Mutations in a minibinder against a putative pre-16S rRNA nuclease

The target was a putative pre-16S rRNA nuclease from a Planctomycetota bacterium.

Target sequence: MRNAGAALALDLGAKRCGLAVTDALRLSLQPLDALPHGLEDPRLADALASLFDERDLCTFVLGLPLNMDGSEGPAAQAVRACGARLAARFPAVRVTYQDERLSSKEAEELLREQGLHGRKARAARDSASALVILRDWIRAQEP

Starting binder sequence: MSRLERANIRFAEAVELFLSRSREYLAAKHQRGERLTPALVKTAFEDFEFALEQNALEAGEDFARRTSREGMRRFRAIIEKALRAQQ

Co-folded model of the target and the binder:
Amino acid sequence: MRNAGAALALDLGAKRCGLAVTDALRLSLQPLDALPHGLEDPRLADALASLFDERDLCTFVLGLPLNMDGSEGPAAQAVRACGARLAARFPAVRVTYQDERLSSKEAEELLREQGLHGRKARAARDSASALVILRDWIRAQEP
Amino acid sequence: MSRLERANIRFAEAVELFLSRSREYLAAKHQRGERLTPALVKTAFEDFEFALEQNALEAGEDFARRTSREGMRRFRAIIEKALRAQQ
């Protein structure tokens, strides 16, 4: 299985980054606490690097904020620039992109379906968009 | 067959899939010369338990408990075998 190993979805904002991760077997999705570092913050890469201590990460999935007509604007270009910096920092990690034009209703539905509580429920609220990004990416990988 | 019986079967099938993927993943990791560190093992157990919880939501409570306990036991044996193999 070429894609064995954990995938991490990033919802890159100006001041924070939402996170969601699969387990190494890609059997489940779970939110992680959002990072207090946006796409232009030089500290973002170091914060991401600490996750490798506990997880066999092989792929970053960056949410790509396309225009309504599917074209890329300044926001999408900024995400791609961040992705290039991450690819340079983590050369063993595949960096890929996922269209994030999904509604918040889908994020709320995903949270309800998971039945999360406690810390994971708080992470889910803060990283709901990252969960949707990851779920959509996973669905695109299935035959 | 009832809705509950189907949900129980789906959960049991999911557990078998999880265990099969675990064996494949660890075998491939070993073949690449990659080590299981204590931190990775801890996360693997936490993630396996979480996956069981998420997939057991519709199954009967007693069935899910028994099946999850057995799944965790089998996963532990898989991990222990992988740890021995890397020594």
């Amino acid at each position: 299985m070429r894609n064995a190993g954990a995938a991490l979805a990033l919802d890159l904002g100006a001041k924070r980054c939402g996170l969601a991760v699969t387990d190494a077997l890609r059997l489940s999705l779970q939110p992680l606490d959002a990072l207090p570092h946006g796409l232009e913050d030089p500290r973002l890469a170091d914060a991401l690097a600490s996750l490798f201590d506990e997880r066999d990460l092989c792929t970053f999935v960056l949410g790509l904020p396309l225009n309504m007509d599917g074209s890329e604007g300044p926001a999408a270009q900024a995400v791609r620039a961040c992705g290039a910096r991450l690819a340079a920092r983590f050369p063993a990690v595949r960096v890929t992109y996922q269209d994030e034009r999904l509604s918040s209703k889908e994020a709320e539905e995903l949270l309800r379906e998971q039945g999360l509580h406690g810390r994971k429920a708080r992470a889910a609220r803060d990283s709901a968009s990252a969960l949707v990004i990851l779920r959509d990416w996973i669905r695109a990988q299935e035959p | 067959m009832s809705r509950l019986e189907r949900a129980n079967i789906r959960f049991a099938e999911a557990v078998e899939l999880f265990l099969s993927r675990s064996r494949e993943y660890l075998a491939a990791k070993h073949q690449r010369g990659e080590r299981l560190t204590p931190a990775l093992v801890k996360t693997a157990f936490e993630d396996f338990e979480f996956a069981l919880e998420q997939n057991a939501l519709e199954a009967g409570e007693d069935f899910a408990r028994r099946t999850s306990r057995e799944g965790m036991r089998r996963f532990r044996a898989i991990i222990e075998k992988a740890l021995r193999a890397q020594q």

Every structure and effect on binding described here was predicted by computation, and none was measured.

Step 1. Following F18D + R21Q + A39E, predicted affinity fell sharply from that of the starting design. The variant could not be placed reliably on the target. In the binder's first helix, Phe18 and Arg21 had rested against target Leu27, with Arg21 also hydrogen-bonding to the Leu25 backbone. In the second, Ala39 had touched target Glu54. Acids beside a leucine and a glutamate were plausibly poor matches, though their effects were not separated.

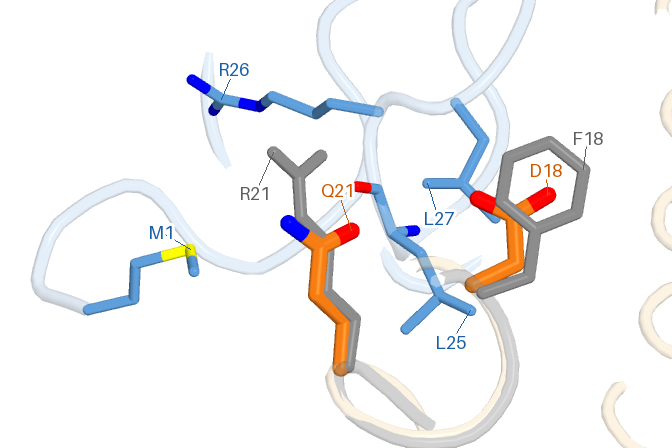
R21Q and F18D near target Leu25 and Leu27, with the variant laid onto the earlier pose, old side chains in gray, new ones in orange and target residues in blue. Dashes in these pictures mark polar contacts in a single prediction; the text follows the consensus of the predictions, so the two can differ.

Step 2. Y25D + Q54Y, placed in the starting design, shifted predicted binding very unfavorably. Again no dependable pose emerged. Binder Tyr25 had lain against target Ala24, Leu25 and Asp56 and hydrogen-bonded to Asp56, whereas binder Gln54 only grazed the target. Trading the ring for a negative charge near Asp56 was the likelier cause.

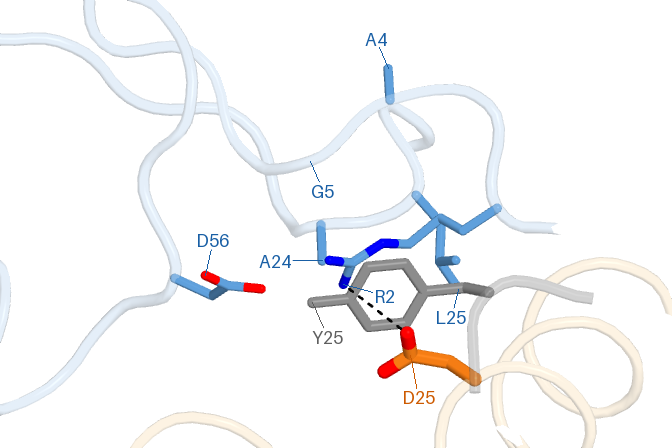
Y25D with target Ala24, Leu25 and Asp56.

Step 3. With R21K + L40K, the modelled complex seemed far more tightly bound, and this variant became the current lead. Binder Leu40, in the second helix, had touched target Glu54 and Arg55. Lys40 instead lay along Asp53, Glu54 and Asp56 and formed a salt bridge with Asp56. Binder Lys21 stayed on target Leu27 but lacked the arginine's backbone hydrogen bond. Matching a positive charge to the acidic patch probably helped, although neither mutation was tried alone.

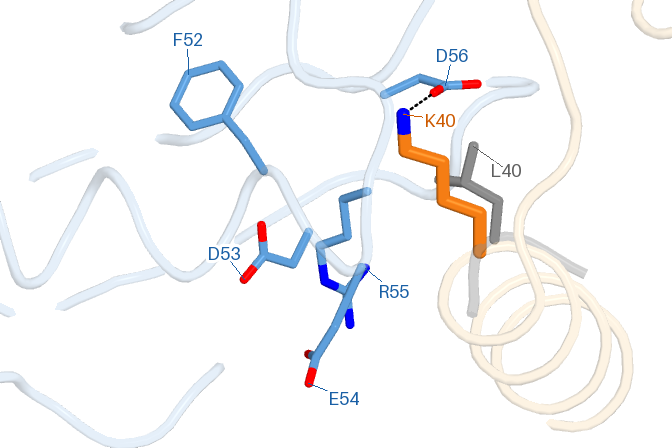
L40K with target Asp53, Glu54, Arg55 and Asp56.

Step 4. Predicted affinity following S22T increased over the current lead, and the mutation was kept. Like the serine, binder Thr22 only brushed target Leu25, so its own contacts did not explain the gain. Nearby, binder Leu17 reached target Leu27 and binder Phe18 extended onto Asp23 and Leu25, while binder Ala39 and Phe50 drew back from Glu54 and Ser28, respectively. The first helix may have settled differently.

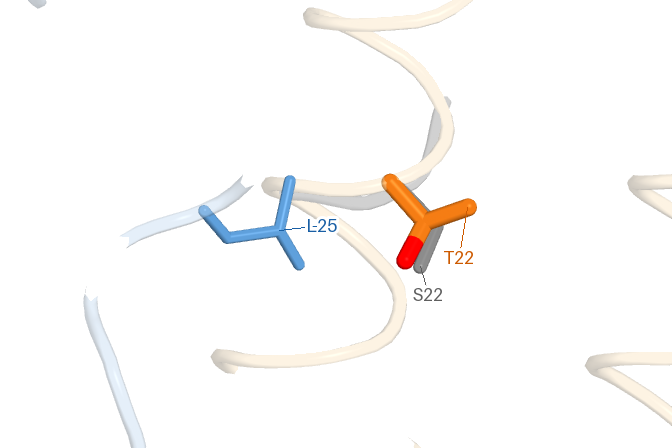
S22T beside target Leu25.

Step 5. R3E + F18Y + F50W shifted predicted binding favorably, and all three were carried forward. In the binder's second helix, Phe50 had touched target Leu29, Gln30 and Leu116. Trp50 lay against Gln30, Pro31 and Lys120 and hydrogen-bonded to the Leu29 backbone, which an indole NH can do and a phenyl ring cannot. Binder Glu53 also gained a salt bridge with target Arg119. Binder Tyr18 kept the phenylalanine's partners and position 3 made no lasting contact either way, suggesting, without proving, that the tryptophan mattered most.

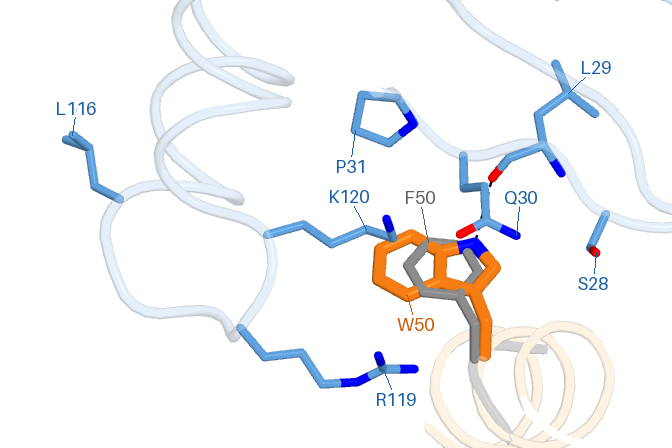
F50W with target Leu29, Gln30, Pro31 and Lys120.

Step 6. With K21I + K29R, the modelled complex seemed much more loosely bound, so the current lead stood. Binder Ile21 touched target Leu25 and Leu27, as Lys21 had, and added Arg2. Binder Arg29 preserved the lysine's salt bridge to target Asp56. However, binder Leu17 left Leu27 and binder Tyr25 no longer packed against Asp56. The branched isoleucine may have displaced its neighbors, but the contacts gave no clear account of so large a loss.

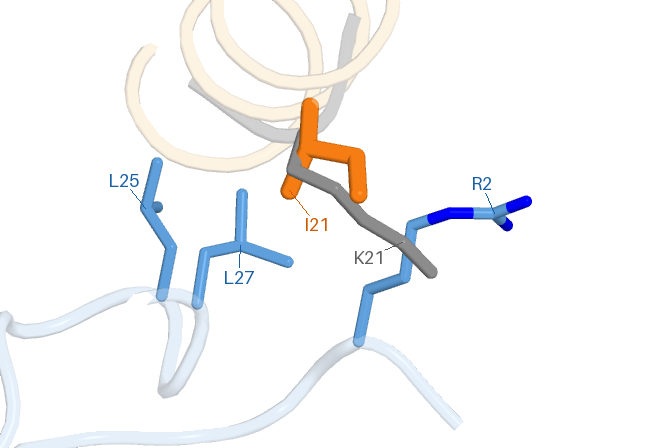
K21I with target Arg2, Leu25 and Leu27.

Step 7. Predicted affinity following T22V + Y25W + T43R dropped steeply, and the variant was set aside. Binder Tyr25 had by then also covered target Ala4 and Gly5; Trp25 held only Ala24 and Leu25, with no hydrogen bond to Asp56. Binder Arg43 exchanged the threonine's hydrogen bond to the target Glu54 backbone for a salt bridge with Glu54. It also brought positive charge near target Arg55, which lost its salt bridge to binder Asp47. Binder Val22 remained marginal, so positions 25 and 43 were the likelier sources of harm.

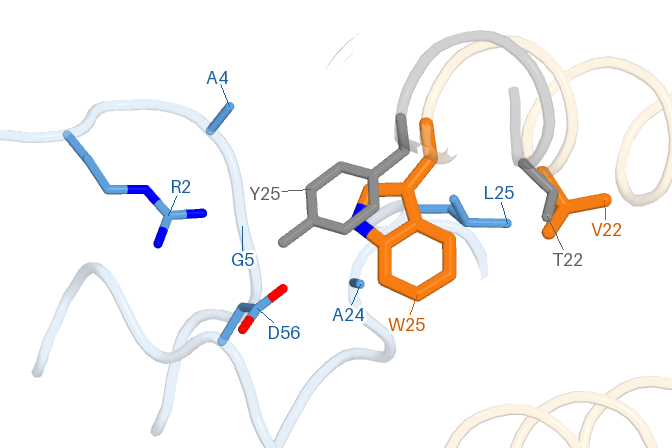
Y25W and T22V with target Ala4, Gly5, Ala24, Leu25 and Asp56.

Step 8. K40R + D47E, placed in the current lead, shifted predicted binding unfavorably and was not kept. Binder Arg40 hydrogen-bonded to the target Glu54 backbone but gave up the lysine's packing and its salt bridge to Asp56. Binder Glu47 still touched target Asp23 but lost the aspartate's hydrogen bond to Gln30 and salt bridge to Arg55. The pairing of binder Glu53 with target Arg119 also disappeared. Both mutations conserved charge, so side-chain length and shape appeared to matter.

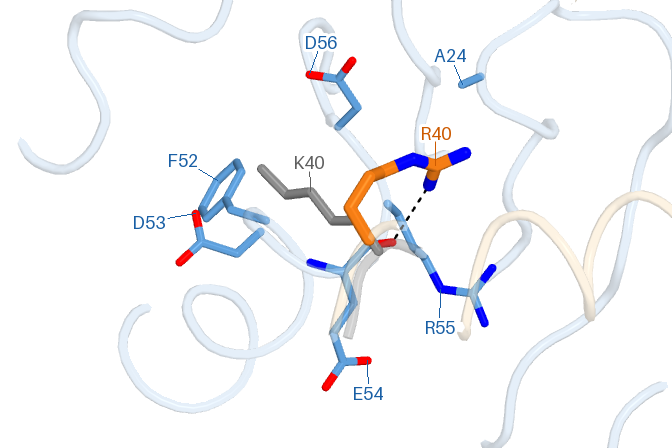
K40R with target Asp53, Glu54, Arg55 and Asp56.

Step 9. With L17Q + Y25P, the modelled complex seemed far more loosely bound, and neither mutation was retained. Binder Gln17 still touched target Leu27, as the leucine had, but Pro25 kept only Leu25 of the tyrosine's partners. Proline removed the ring and hydroxyl and, lacking a backbone NH, may have strained the helix. A new salt bridge from binder Glu49 to target Arg119 did not compensate.

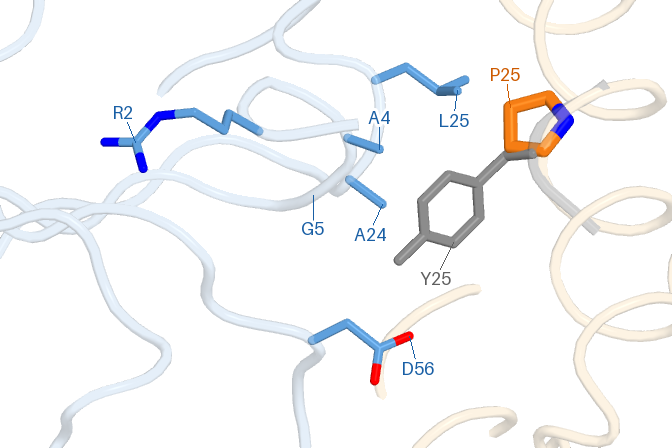
Y25P with target Ala4, Gly5, Ala24, Leu25 and Asp56.

Step 10. Predicted affinity following A39Y + W50M decreased, leaving the current lead in place. Binder Tyr39, like the alanine, only skimmed target Asp53 and Glu54. Binder Met50 kept Gln30 but lost Pro31, Lys120 and the hydrogen bond to the Leu29 backbone, and binder Glu53 parted from target Arg119. Binder Gln54 gained hydrogen bonds to the target Leu29 backbone and Gln114, but these apparently could not replace the broad indole.

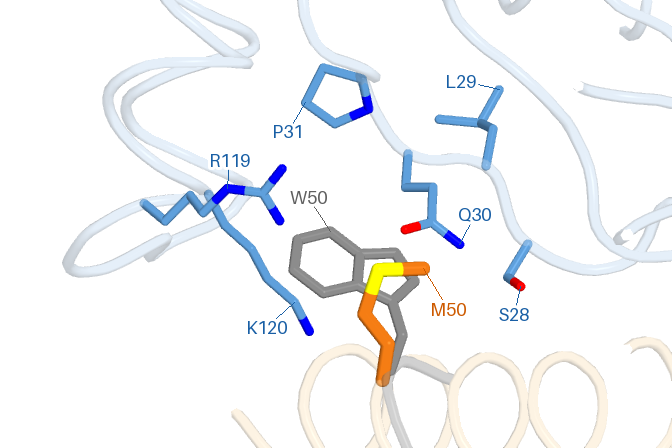
W50M with target Leu29, Gln30, Pro31 and Lys120.

Step 11. A51Y left predicted binding about where it was and was not adopted. Binder Ala51, in the second helix, had scarcely reached target Ser28, whereas Tyr51 rested on Leu27 and Ser28. There was evidently room for a ring, but the added contact brought no clear benefit.

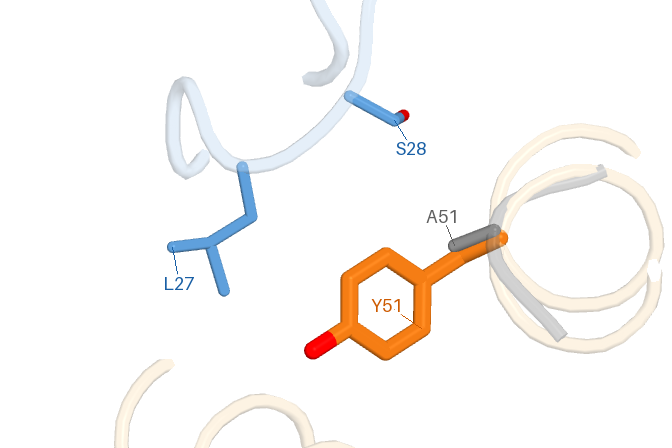
A51Y with target Leu27 and Ser28.

Step 12. With K29R + R32K + E53N, the modelled complex seemed more loosely bound, and the current lead was unchanged. Binder Arg29 again maintained the salt bridge to target Asp56, while Lys32 lost the arginine's faint contact with Ala4. Neutral Asn53 in the binder could not sustain the glutamate's salt bridge to target Arg119. That was the most obvious loss, although Arg29 had also been present in the step 6 variant and could not be cleared.

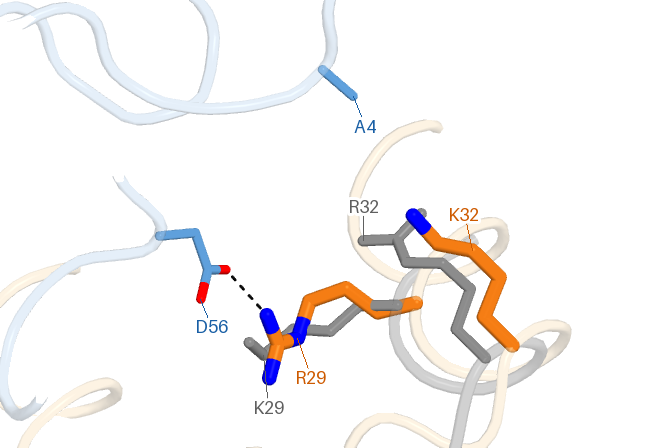
K29R and R32K with target Ala4 and Asp56.

Step 13. Predicted affinity following Y18L alone fell sharply, so Tyr18 stayed. The binder's tyrosine had spanned target Asp23, Leu25 and Leu27, but the leucine reached only Leu27. Binder Leu17, Tyr25 and Asp47 also lost their packing on target Leu27, Ala4 and Asp23, respectively. Since phenylalanine had covered the same residues as tyrosine, an aromatic ring seemed to supply a breadth that leucine lacked.

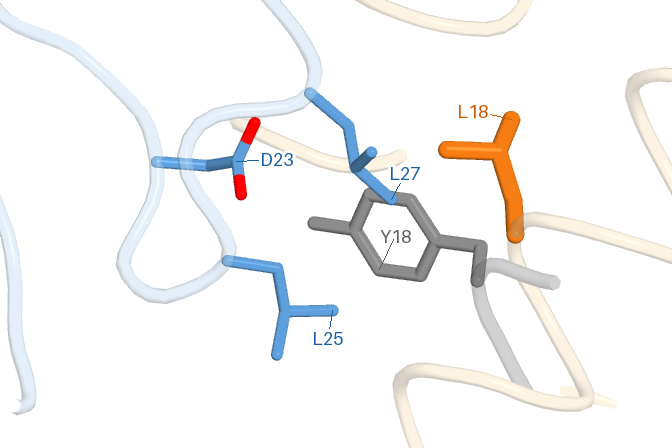
Y18L with target Asp23, Leu25 and Leu27.

Step 14. K21Y + Y25L + E53N shifted predicted binding very unfavorably, and the variant was dropped. The binder moved on the target. Its Tyr21 left Leu27 for Met1 and Ala24 while keeping Leu25, and neither Leu25 nor Asn53 of the binder made lasting contact. Binder Lys40 no longer packed on target Asp56, and binder Thr43 lost its hydrogen bond to the Glu54 backbone. A ring at position 21 apparently could not stand in for the one at 25.

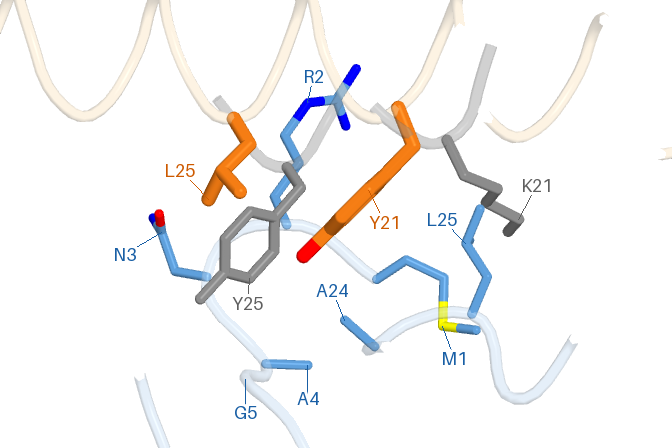
Y25L and K21Y with target Met1, Ala4, Ala24 and Leu25.

Step 15. With T22P + E46R, the modelled complex seemed much more loosely bound, and the current lead remained. Binder Pro22 sat more closely on target Leu25 than the threonine had, but binder Tyr18 lost Asp23 and Leu25, perhaps through distortion of the helix. Binder Glu46 had only grazed target Arg119; Arg46 paired with Glu54 but approached the like-charged Arg55, as Arg43 had in step 7. Either mutation could have been responsible.

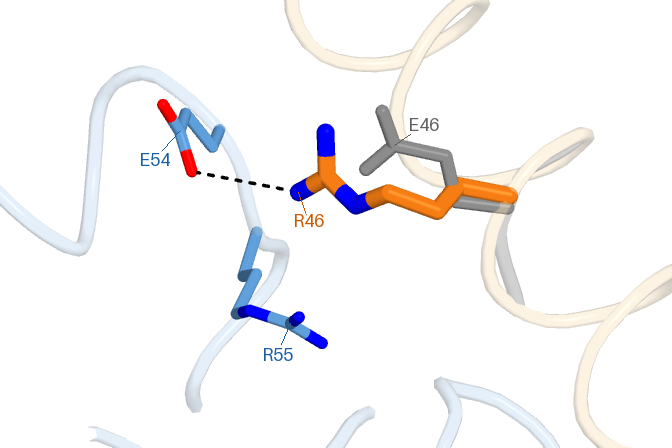
E46R with target Glu54 and Arg55.

Step 16. Predicted affinity following K21H + Y25F + E53S decreased, and these mutations were not kept. Binder His21 preserved the lysine's contacts with target Leu25 and Leu27. Binder Phe25 stayed on Ala24, Leu25 and Asp56 and traded Ala4 and Gly5 for Asn3, but had no hydroxyl to bond with Asp56. Binder Ser53 lost the salt bridge to target Arg119. The retained phenyl ring may explain why this loss was milder than with the other replacements of Tyr25.

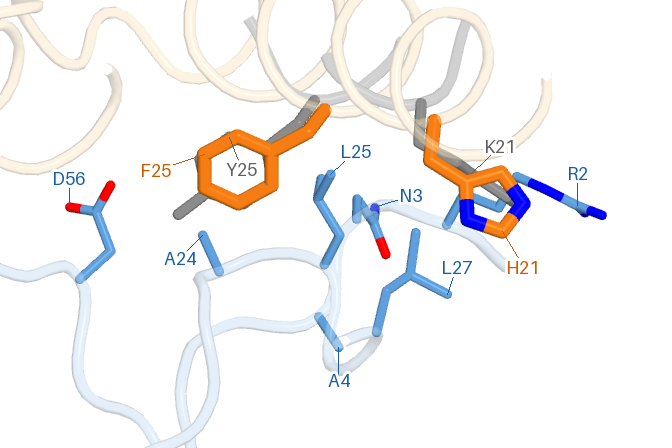
Y25F and K21H with target Asn3, Ala24, Leu25, Leu27 and Asp56.

The best design was the one reached in step 5, carrying R3E + F18Y + R21K + S22T + L40K + F50W. It was predicted to bind far better than the starting design, with a confidently modelled interface.

Final binder sequence: MSELERANIRFAEAVELYLSKTREYLAAKHQRGERLTPAKVKTAFEDFEWALEQNALEAGEDFARRTSREGMRRFRAIIEKALRAQQ

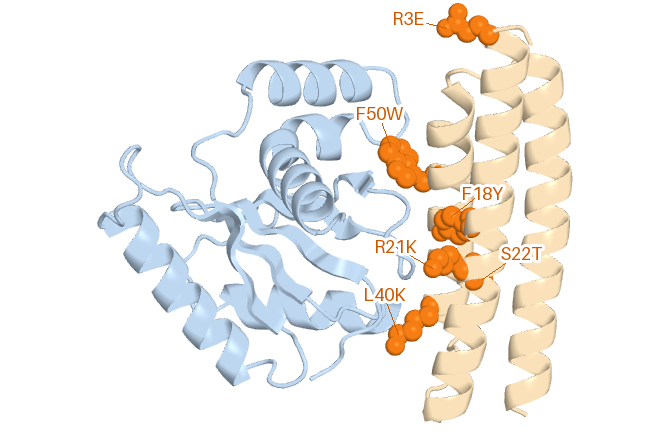
The final complex, with the target in pale blue, the binder in pale orange and side chains that differ from the start as orange spheres.

On the binder's first helix, the predictions favored an aromatic ring at position 18, which together with Leu17 and Lys21 covered the target loop around Leu25 and Leu27. They favored threonine over serine at 22, and tyrosine at 25, with its ring on target Ala24 and Leu25 and its hydroxyl at Asp56. Binder Lys29 and Lys40, one from each helix, supplied positive charge to that same aspartate.

On the second helix, the predictions favored Thr43 against the target Glu54 backbone, the short acid Asp47 at target Gln30 and Arg55, Trp50 along the Leu29 to Pro31 strand, and Glu53 opposite target Arg119.

The predictions argued against shrinking the ring at 18, replacing Tyr25, putting proline in the first helix, placing arginine near target Arg55, and removing the charge at binder position 53. Swaps that conserved charge were not reliably safe, and extra bulk at 51 added no clear gain. Most of these preferences were inferred from combined mutations; only S22T, A51Y and Y18L were tested singly.